Side-chain replacements in a minibinder against PtsN

The target, the PTS IIA-like nitrogen-regulatory protein PtsN from Pseudomonadota: MNRLAQILPKENIRISLKATSKKRVFEQASLIFESRCNIARSKIFNSLFSREKLGSTGLGNGIAIPHGRLEGLKKSVAVVLSLDVPIPFDAIDGKAVDLLIFLLVPTSSSKDHLEILAEVANMLSDNKFIDELRYSASTDQLYEGICSWVQTDSKIAD

The starting design, an 87-residue minibinder: MIYAVMIEVWLMSVYYGSGAKTIEEGIENQKKIAKEFLKDEKLRKVMKKGLKEYLEYQKDYPEYDELAKELFKALEEVIKEYDKENQ

Modelled complex:
Amino acid sequence: MNRLAQILPKENIRISLKATSKKRVFEQASLIFESRCNIARSKIFNSLFSREKLGSTGLGNGIAIPHGRLEGLKKSVAVVLSLDVPIPFDAIDGKAVDLLIFLLVPTSSSKDHLEILAEVANMLSDNKFIDELRYSASTDQLYEGICSWVQTDSKIAD
Amino acid sequence: MIYAVMIEVWLMSVYYGSGAKTIEEGIENQKKIAKEFLKDEKLRKVMKKGLKEYLEYQKDYPEYDELAKELFKALEEVIKEYDKENQ
Repeated sequence: MNRLAQILPKENIRISLKATSKKRVFEQASLIFESRCNIARSKIFNSLFSREKLGSTGLGNGIAIPHGRLEGLKKSVAVVLSLDVPIPFDAIDGKAVDLLIFLLVPTSSSKDHLEILAEVANMLSDNKFIDELRYSASTDQLYEGICSWVQTDSKIAD
Repeated sequence: MIYAVMIEVWLMSVYYGSGAKTIEEGIENQKKIAKEFLKDEKLRKVMKKGLKEYLEYQKDYPEYDELAKELFKALEEVIKEYDKENQ
């Protein structure tokens, strides 16, 4: 099981979400995180949104990676949202975003923590994989796509 | 920017997880851990790529948190020292 699958419960995946703004998408993600973590949604939202205000996490090709650090969190947790209609996100390439990978992270110095983040970076750099996620017809299909992803040997995209 | 974002997340997690009581101590703890992780070839490549992306982005969009900027600067120093010692 790859490292993203270890931090992404299937219940944290939504496809074809109908949300029209960055704030509404962050609110939806915060509700999902709250149901999984014993942390209030307002604290989750504030962590995610205050990071986003420092500079958009829309990294191009319709992808955003909103993230926040929370004290009291024992383990990283992810939420994946696929949007019905792409939304403005101030992404670095000027394109609207329709696939968001939210990350909530604890404080951690472990090697395992960096290995998780590195694998996520490698996965999101794989355009074929991103297309597979974007066009998934169900949460089961999206989750299976994540679980079945295999890093091509020693490739860290350059 | 994907790698820069992931390395930013890691740097901040280590900084706040170190238990440091001053900014200087937190930065030194971060550098110590980074030095150890650079010994792993796969992690070294990701750390270098994240730094490279950060430096390119910083030129055009200098909106990062001041602490994150300090931590990336510290990472750059450690990587330069590693490369000097291992080349």

In the starting model, the binder's first helix lay along a largely hydrophobic target surface that included Leu59, Ile65, Leu103, Val105 and Leu117. Its second and third helices met the target helix carrying Lys111 and Leu114. All structures and outcomes here were computed, with no experiment to confirm them. Each mutant was made from the best design so far, called the reference, and compared with it.

The Y3F/F37L mutant showed a large loss in predicted affinity. Binder Tyr3, in the first helix, had hydrogen-bonded to target Asn122, while Phe37, in the second, had rested against target Ser110, Lys111 and Leu114. The replacements removed a hydroxyl and an aromatic ring, but without a reliable model of the complex their effects could not be separated.

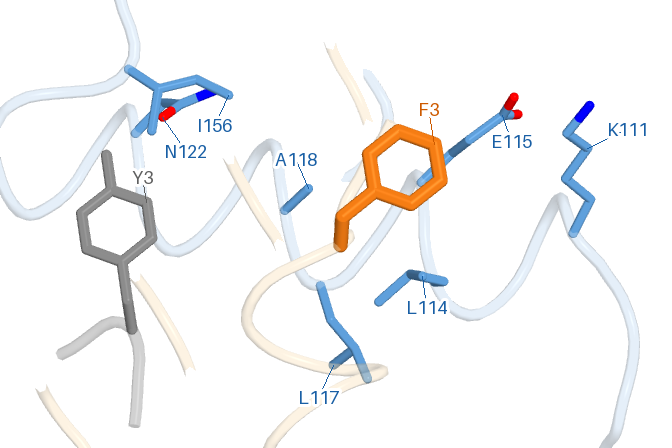
Y3F laid onto the earlier design's pose near target Ala118 and Asn122, with the old side chain gray, the new one orange and target residues blue. In every panel, a dashed line is a polar contact in that particular model; some don't hold up in repeat predictions, and the text doesn't count them.

For M6H, the interface was predicted to bind far worse, and the binder could not be placed with confidence. Its Met6 had reached from the first helix in among target Ile65, Leu103, Leu117, Val120 and Ala121. A rigid, polar imidazole probably suited that greasy pocket poorly.

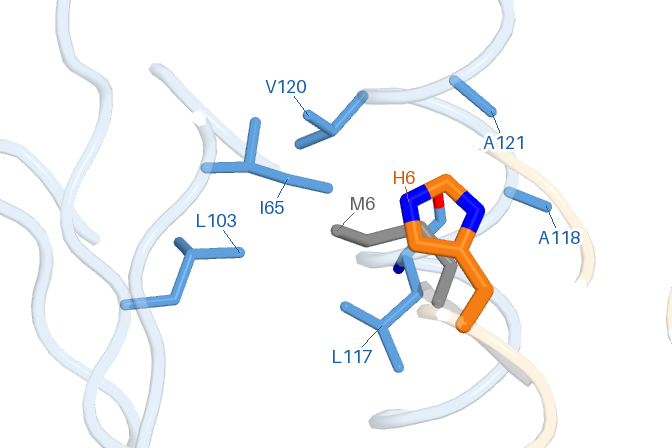
M6H among target Ile65, Leu103, Leu117 and Val120.

With F37Q, modelled binding was compromised. Binder Gln37 still touched target Leu114 but no longer Ser110 or Lys111, suggesting that a flexible amide could not cover the surface the phenyl ring had.

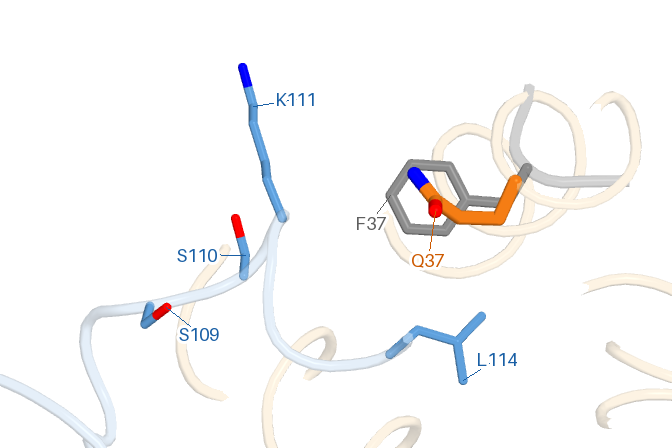
F37Q beside target Ser110, Lys111 and Leu114.

Predicted affinity for V9I was improved. In the binder's first helix, isoleucine met the same target residues as valine had: His67, Val105 and Leu117. Its extra carbon plausibly filled the space more snugly while keeping the branched, nonpolar character. This mutant became the reference.

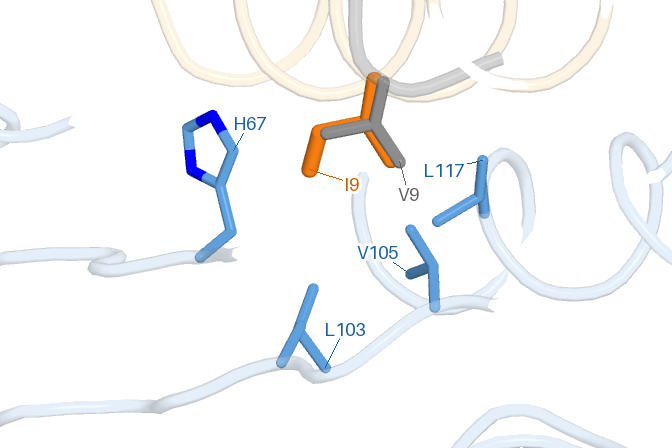
V9I against target His67, Val105 and Leu117.

When Y16F and L43Y were introduced, the computed complex was much weaker. Binder Phe16 stayed against target Arg69, whereas Tyr43, in the third helix, kept target Leu114 and Glu115 but lost Lys111. Along the first helix, binder Ile2, Val5 and Ser13 also lost contacts. The larger ring at 43 may have unsettled the fit, though neither replacement was tested alone.

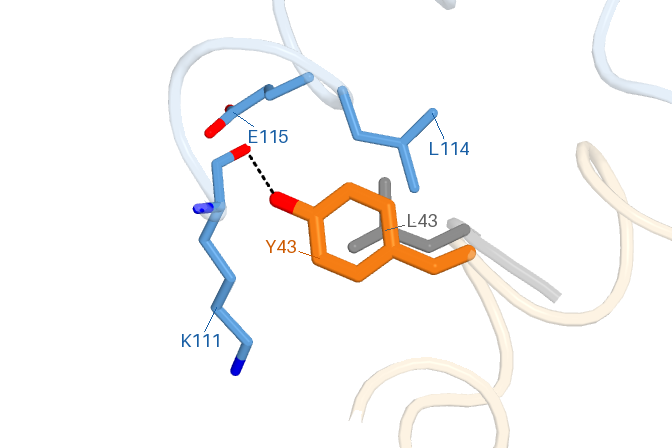
L43Y near target Lys111, Leu114 and Glu115.

The E8H/Y57W mutant gave a large drop in predicted affinity. The salt bridge from binder Glu8 to target Arg51 became a hydrogen bond from histidine, and Trp57, in the third helix, lay against target Ile92 as tyrosine had. Binder Ile2, Met6 and Ile9 lost some hydrophobic packing. The missing charge pair, the added bulk or both could have been responsible.

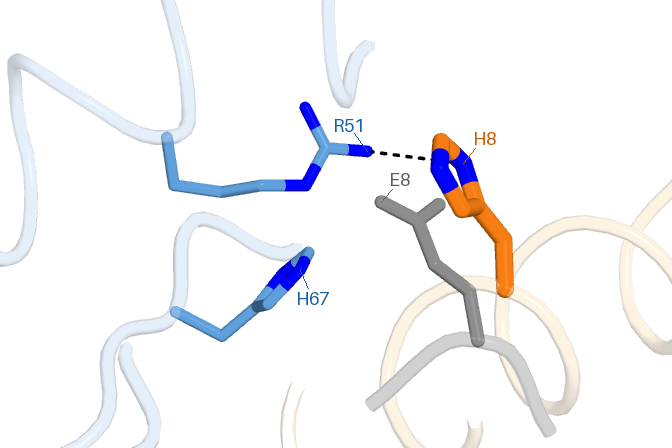
E8H beside target Arg51 and His67.

For I2T with I33Q, the interface was expected to bind far worse. At the start of the binder's first helix, the smaller threonine kept target Leu59, Ala121 and Leu124 but lost Ile65. In the second helix, Gln33 hydrogen-bonded to target Ser109 where isoleucine had simply rested on it. Despite new contacts elsewhere, binder Ser13 lost its hydrogen bonds to target Pro106, Ser108 and His113. Both replacements made a nonpolar contact polar, and either might have been costly.

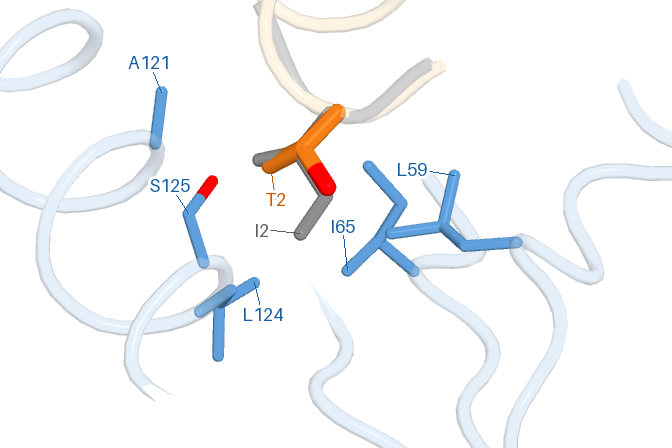
I2T among target Leu59, Ile65, Ala121 and Leu124.

If I2R and V5L were made together, the prediction was for severely compromised binding, with no trustworthy placement of the binder. Its Ile2 and Val5 had both leaned on target Leu59. A charged arginine in those hydrophobic surroundings was a plausible cause, but crowding by leucine could not be excluded.

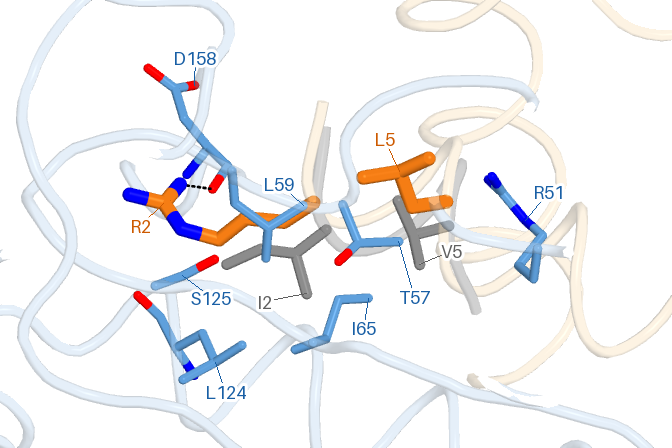
I2R and V5L near target Leu59, Ile65 and Leu124.

Computed affinity for V14N was much lower. Binder Val14, late in the first helix, had packed against target Ser109. Asparagine hydrogen-bonded to that serine instead, while neighbouring binder Ser13 lost its bonds to target Ser108 and His113. The new bond apparently did not pay for the disturbance next door.

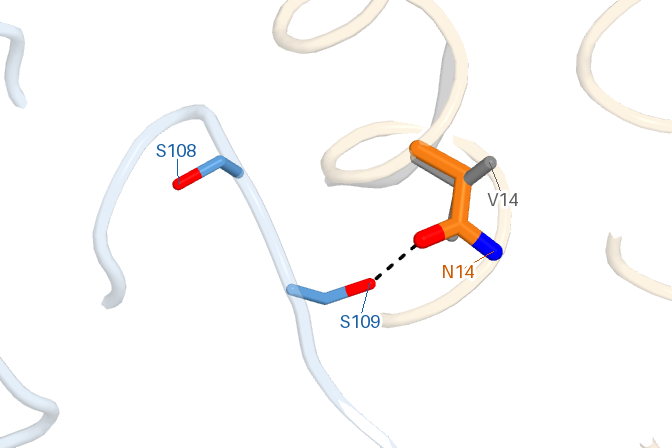
V14N beside target Ser108 and Ser109.

When M6F was introduced, the predicted complex was weaker. Binder Phe6 retained all of methionine's partners and also reached target Leu124, but binder Ile2 came away from target Ile65. Taken with M6H, this suggested that the pocket preferred a flexible nonpolar chain to a ring, even a ring that touched more of it.

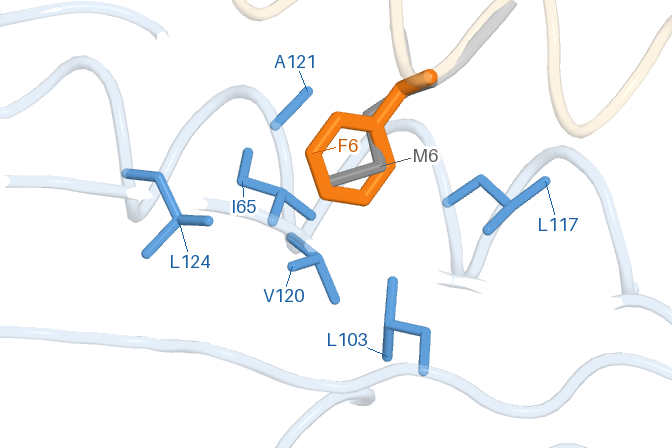
M6F among target Ile65, Leu103, Leu117, Val120 and Leu124.

The Y3W/Y57M mutant brought a gain in predicted affinity. Binder Trp3 gave up tyrosine's hydrogen bond to target Asn122 and its contact with Ser125, and lay across Ala118, Ala121 and Asn122. Met57 only grazed target Ile92. Binder Met1 picked up target Thr57, while binder Asp40 lost its salt bridge to target Lys111. A broad indole over small alanines could explain the gain, but the credit belonged to the pair, and both replacements joined V9I in the reference.

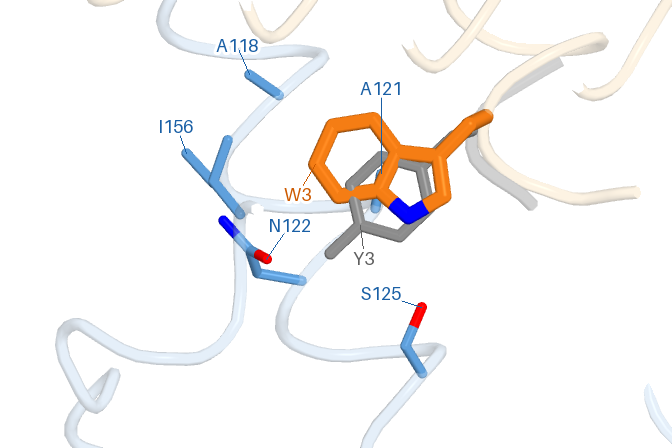
Y3W over target Ala118, Ala121 and Asn122.

For V14N on this new reference, the interface was predicted to bind far worse. Binder Asn14 again exchanged packing on target Ser109 for a hydrogen bond, and binder Ser13 again lost target His113. The return of the salt bridge between binder Asp40 and target Lys111 did not compensate.

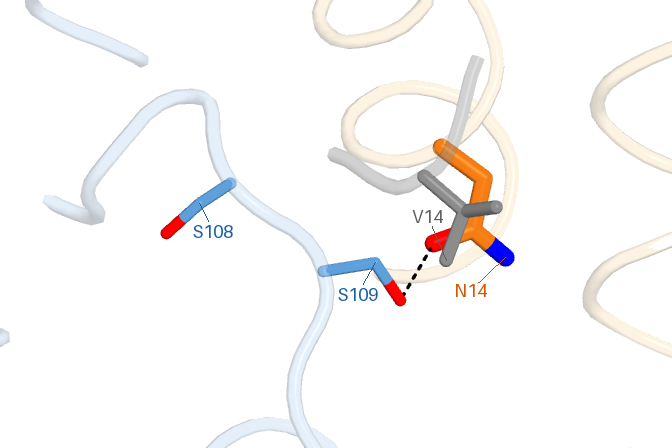
V14N next to target Ser108 and Ser109.

With F37H, binding was expected to be badly compromised. Binder His37 held on to target Lys111 and Leu114 but lost Ser110. Being aromatic was evidently not enough, perhaps because the smaller, polar ring was a poor partner for leucine and the hydrocarbon stem of lysine.

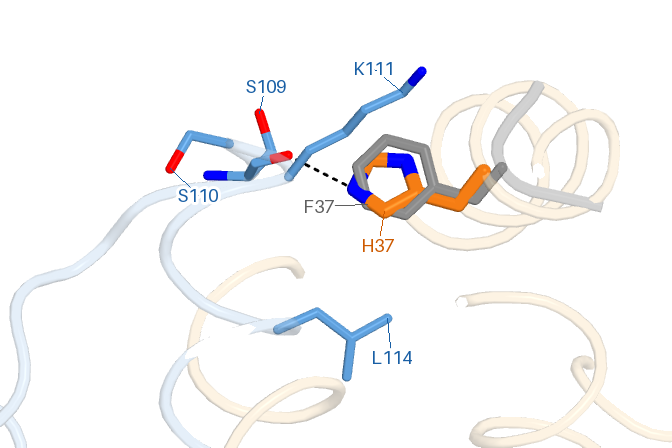
F37H near target Ser110, Lys111 and Leu114.

Predicted affinity for E63N was higher. Binder Glu63, in a loop after the third helix, had scarcely reached target Leu54, whereas asparagine settled against both Arg51 and Leu54. Its neighbours engaged too: the backbone of binder Pro62 hydrogen-bonded to target Arg51, and binder Tyr64 formed a backbone-to-backbone bond with Leu54. The shorter, neutral side chain seemed to let the loop lie closer. E63N was carried into the reference.

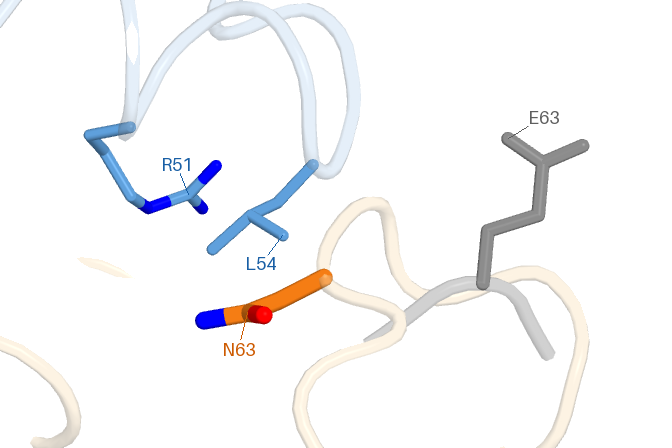
E63N near target Arg51 and Leu54, with the old binder laid onto the new pose.

When D60A was introduced, the modelled complex was weaker. Binder Asp60, in the same loop, had only brushed target Ile92, and alanine made no lasting contact. Binder Tyr61 gained Ile92, but Pro62 and Asn63 both let go of target Arg51. Aspartate often stabilizes turns, so it may have been holding the loop in shape.

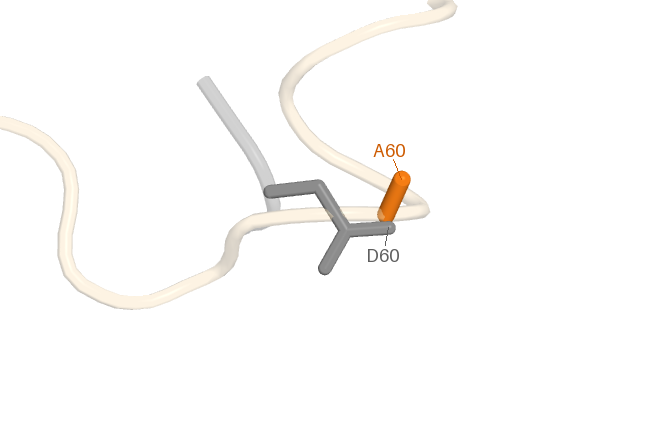
D60A, with no target residue close enough to be drawn.

The M12R/F37H mutant showed a steep fall in computed affinity. In the binder's first helix, Met12 had been marginally in touch with target Arg69, and arginine was just as marginal near Arg51 and Leu54. Binder His37 hydrogen-bonded to the backbone of target Lys111 but lost Ser110 and Leu114, and binder Met1, Ile2 and Met6 shed contacts. F37H had already done large damage alone, so the share of M12R remained unclear.

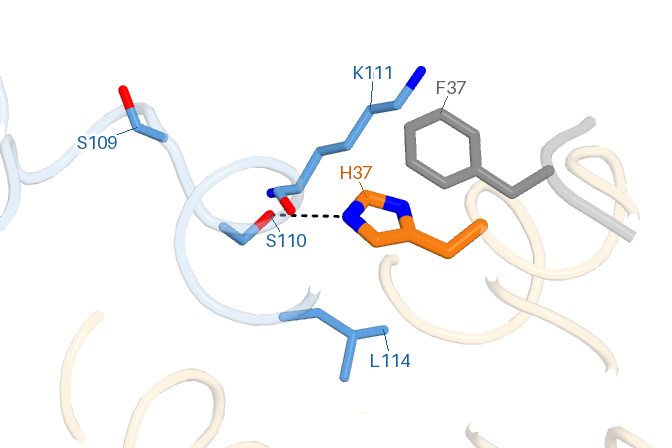
F37H beside target Ser110, Lys111 and Leu114.

For F37L alone, the interface was predicted to bind far worse. Binder Leu37 kept only target Lys111, and the binder shifted, pulling its Ser13 from target His113, Ile33 from Ser109 and Met47 from Leu114. Hydrophobicity by itself did not suffice. Since glutamine and histidine also fell short, this spot probably needed a side chain that was broad, flat and nonpolar at once.

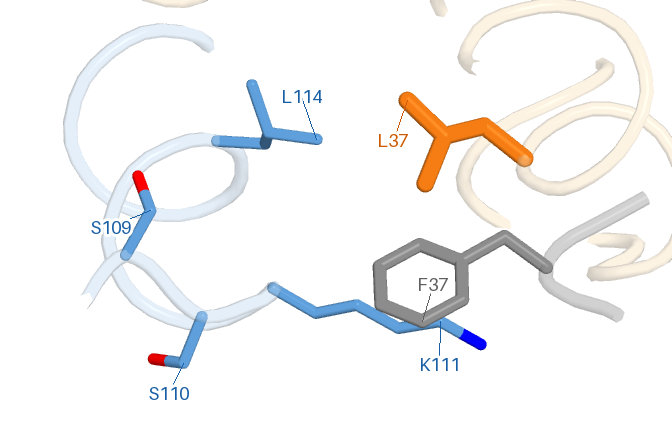
F37L near target Ser109, Ser110, Lys111 and Leu114.

The best design overall carried Y3W, V9I, Y57M and E63N, and was predicted to bind far better than the start, with a confidently modelled interface: MIWAVMIEIWLMSVYYGSGAKTIEEGIENQKKIAKEFLKDEKLRKVMKKGLKEYLEMQKDYPNYDELAKELFKALEEVIKEYDKENQ

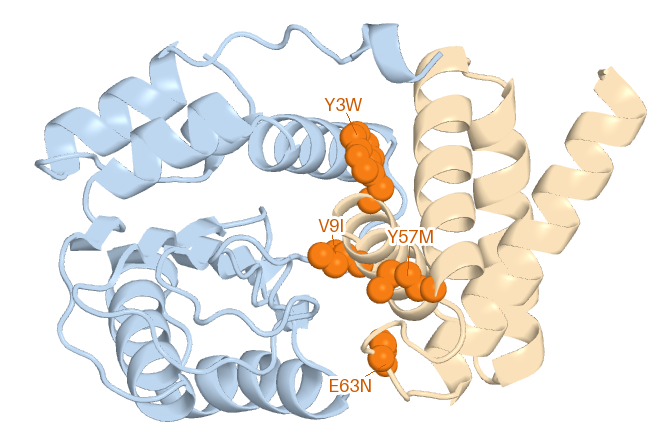
The final complex, with the target pale blue, the binder pale orange and the side chains that differ from the start as orange spheres.

For this target, the predictions favored a hydrophobic face on the binder's first helix, closely matched in shape. That meant flexible methionine at 6 in the pocket around target Ile65, Leu103 and Leu117, and isoleucine at 9 against target His67 and Val105. Tryptophan at 3, over target Ala118 and Ala121, was favored together with methionine at 57. Isoleucine at 2 and glutamate at 8, the partner of target Arg51, looked worth keeping, although they were changed only in double mutants.

Further along, the predictions favored phenylalanine at binder position 37 against target Ser110, Lys111 and Leu114, and valine at 14 beside a Ser13 able to hydrogen-bond to target Pro106, Ser108 and His113. In the binder's loop, they favored aspartate at 60 and asparagine at 63, with the backbone bonded to target Arg51 and Leu54. They argued against rings at 6, smaller or more polar substitutes at 37, and trading nonpolar packing for a new hydrogen bond, especially where the contacts of binder Ser13 suffered.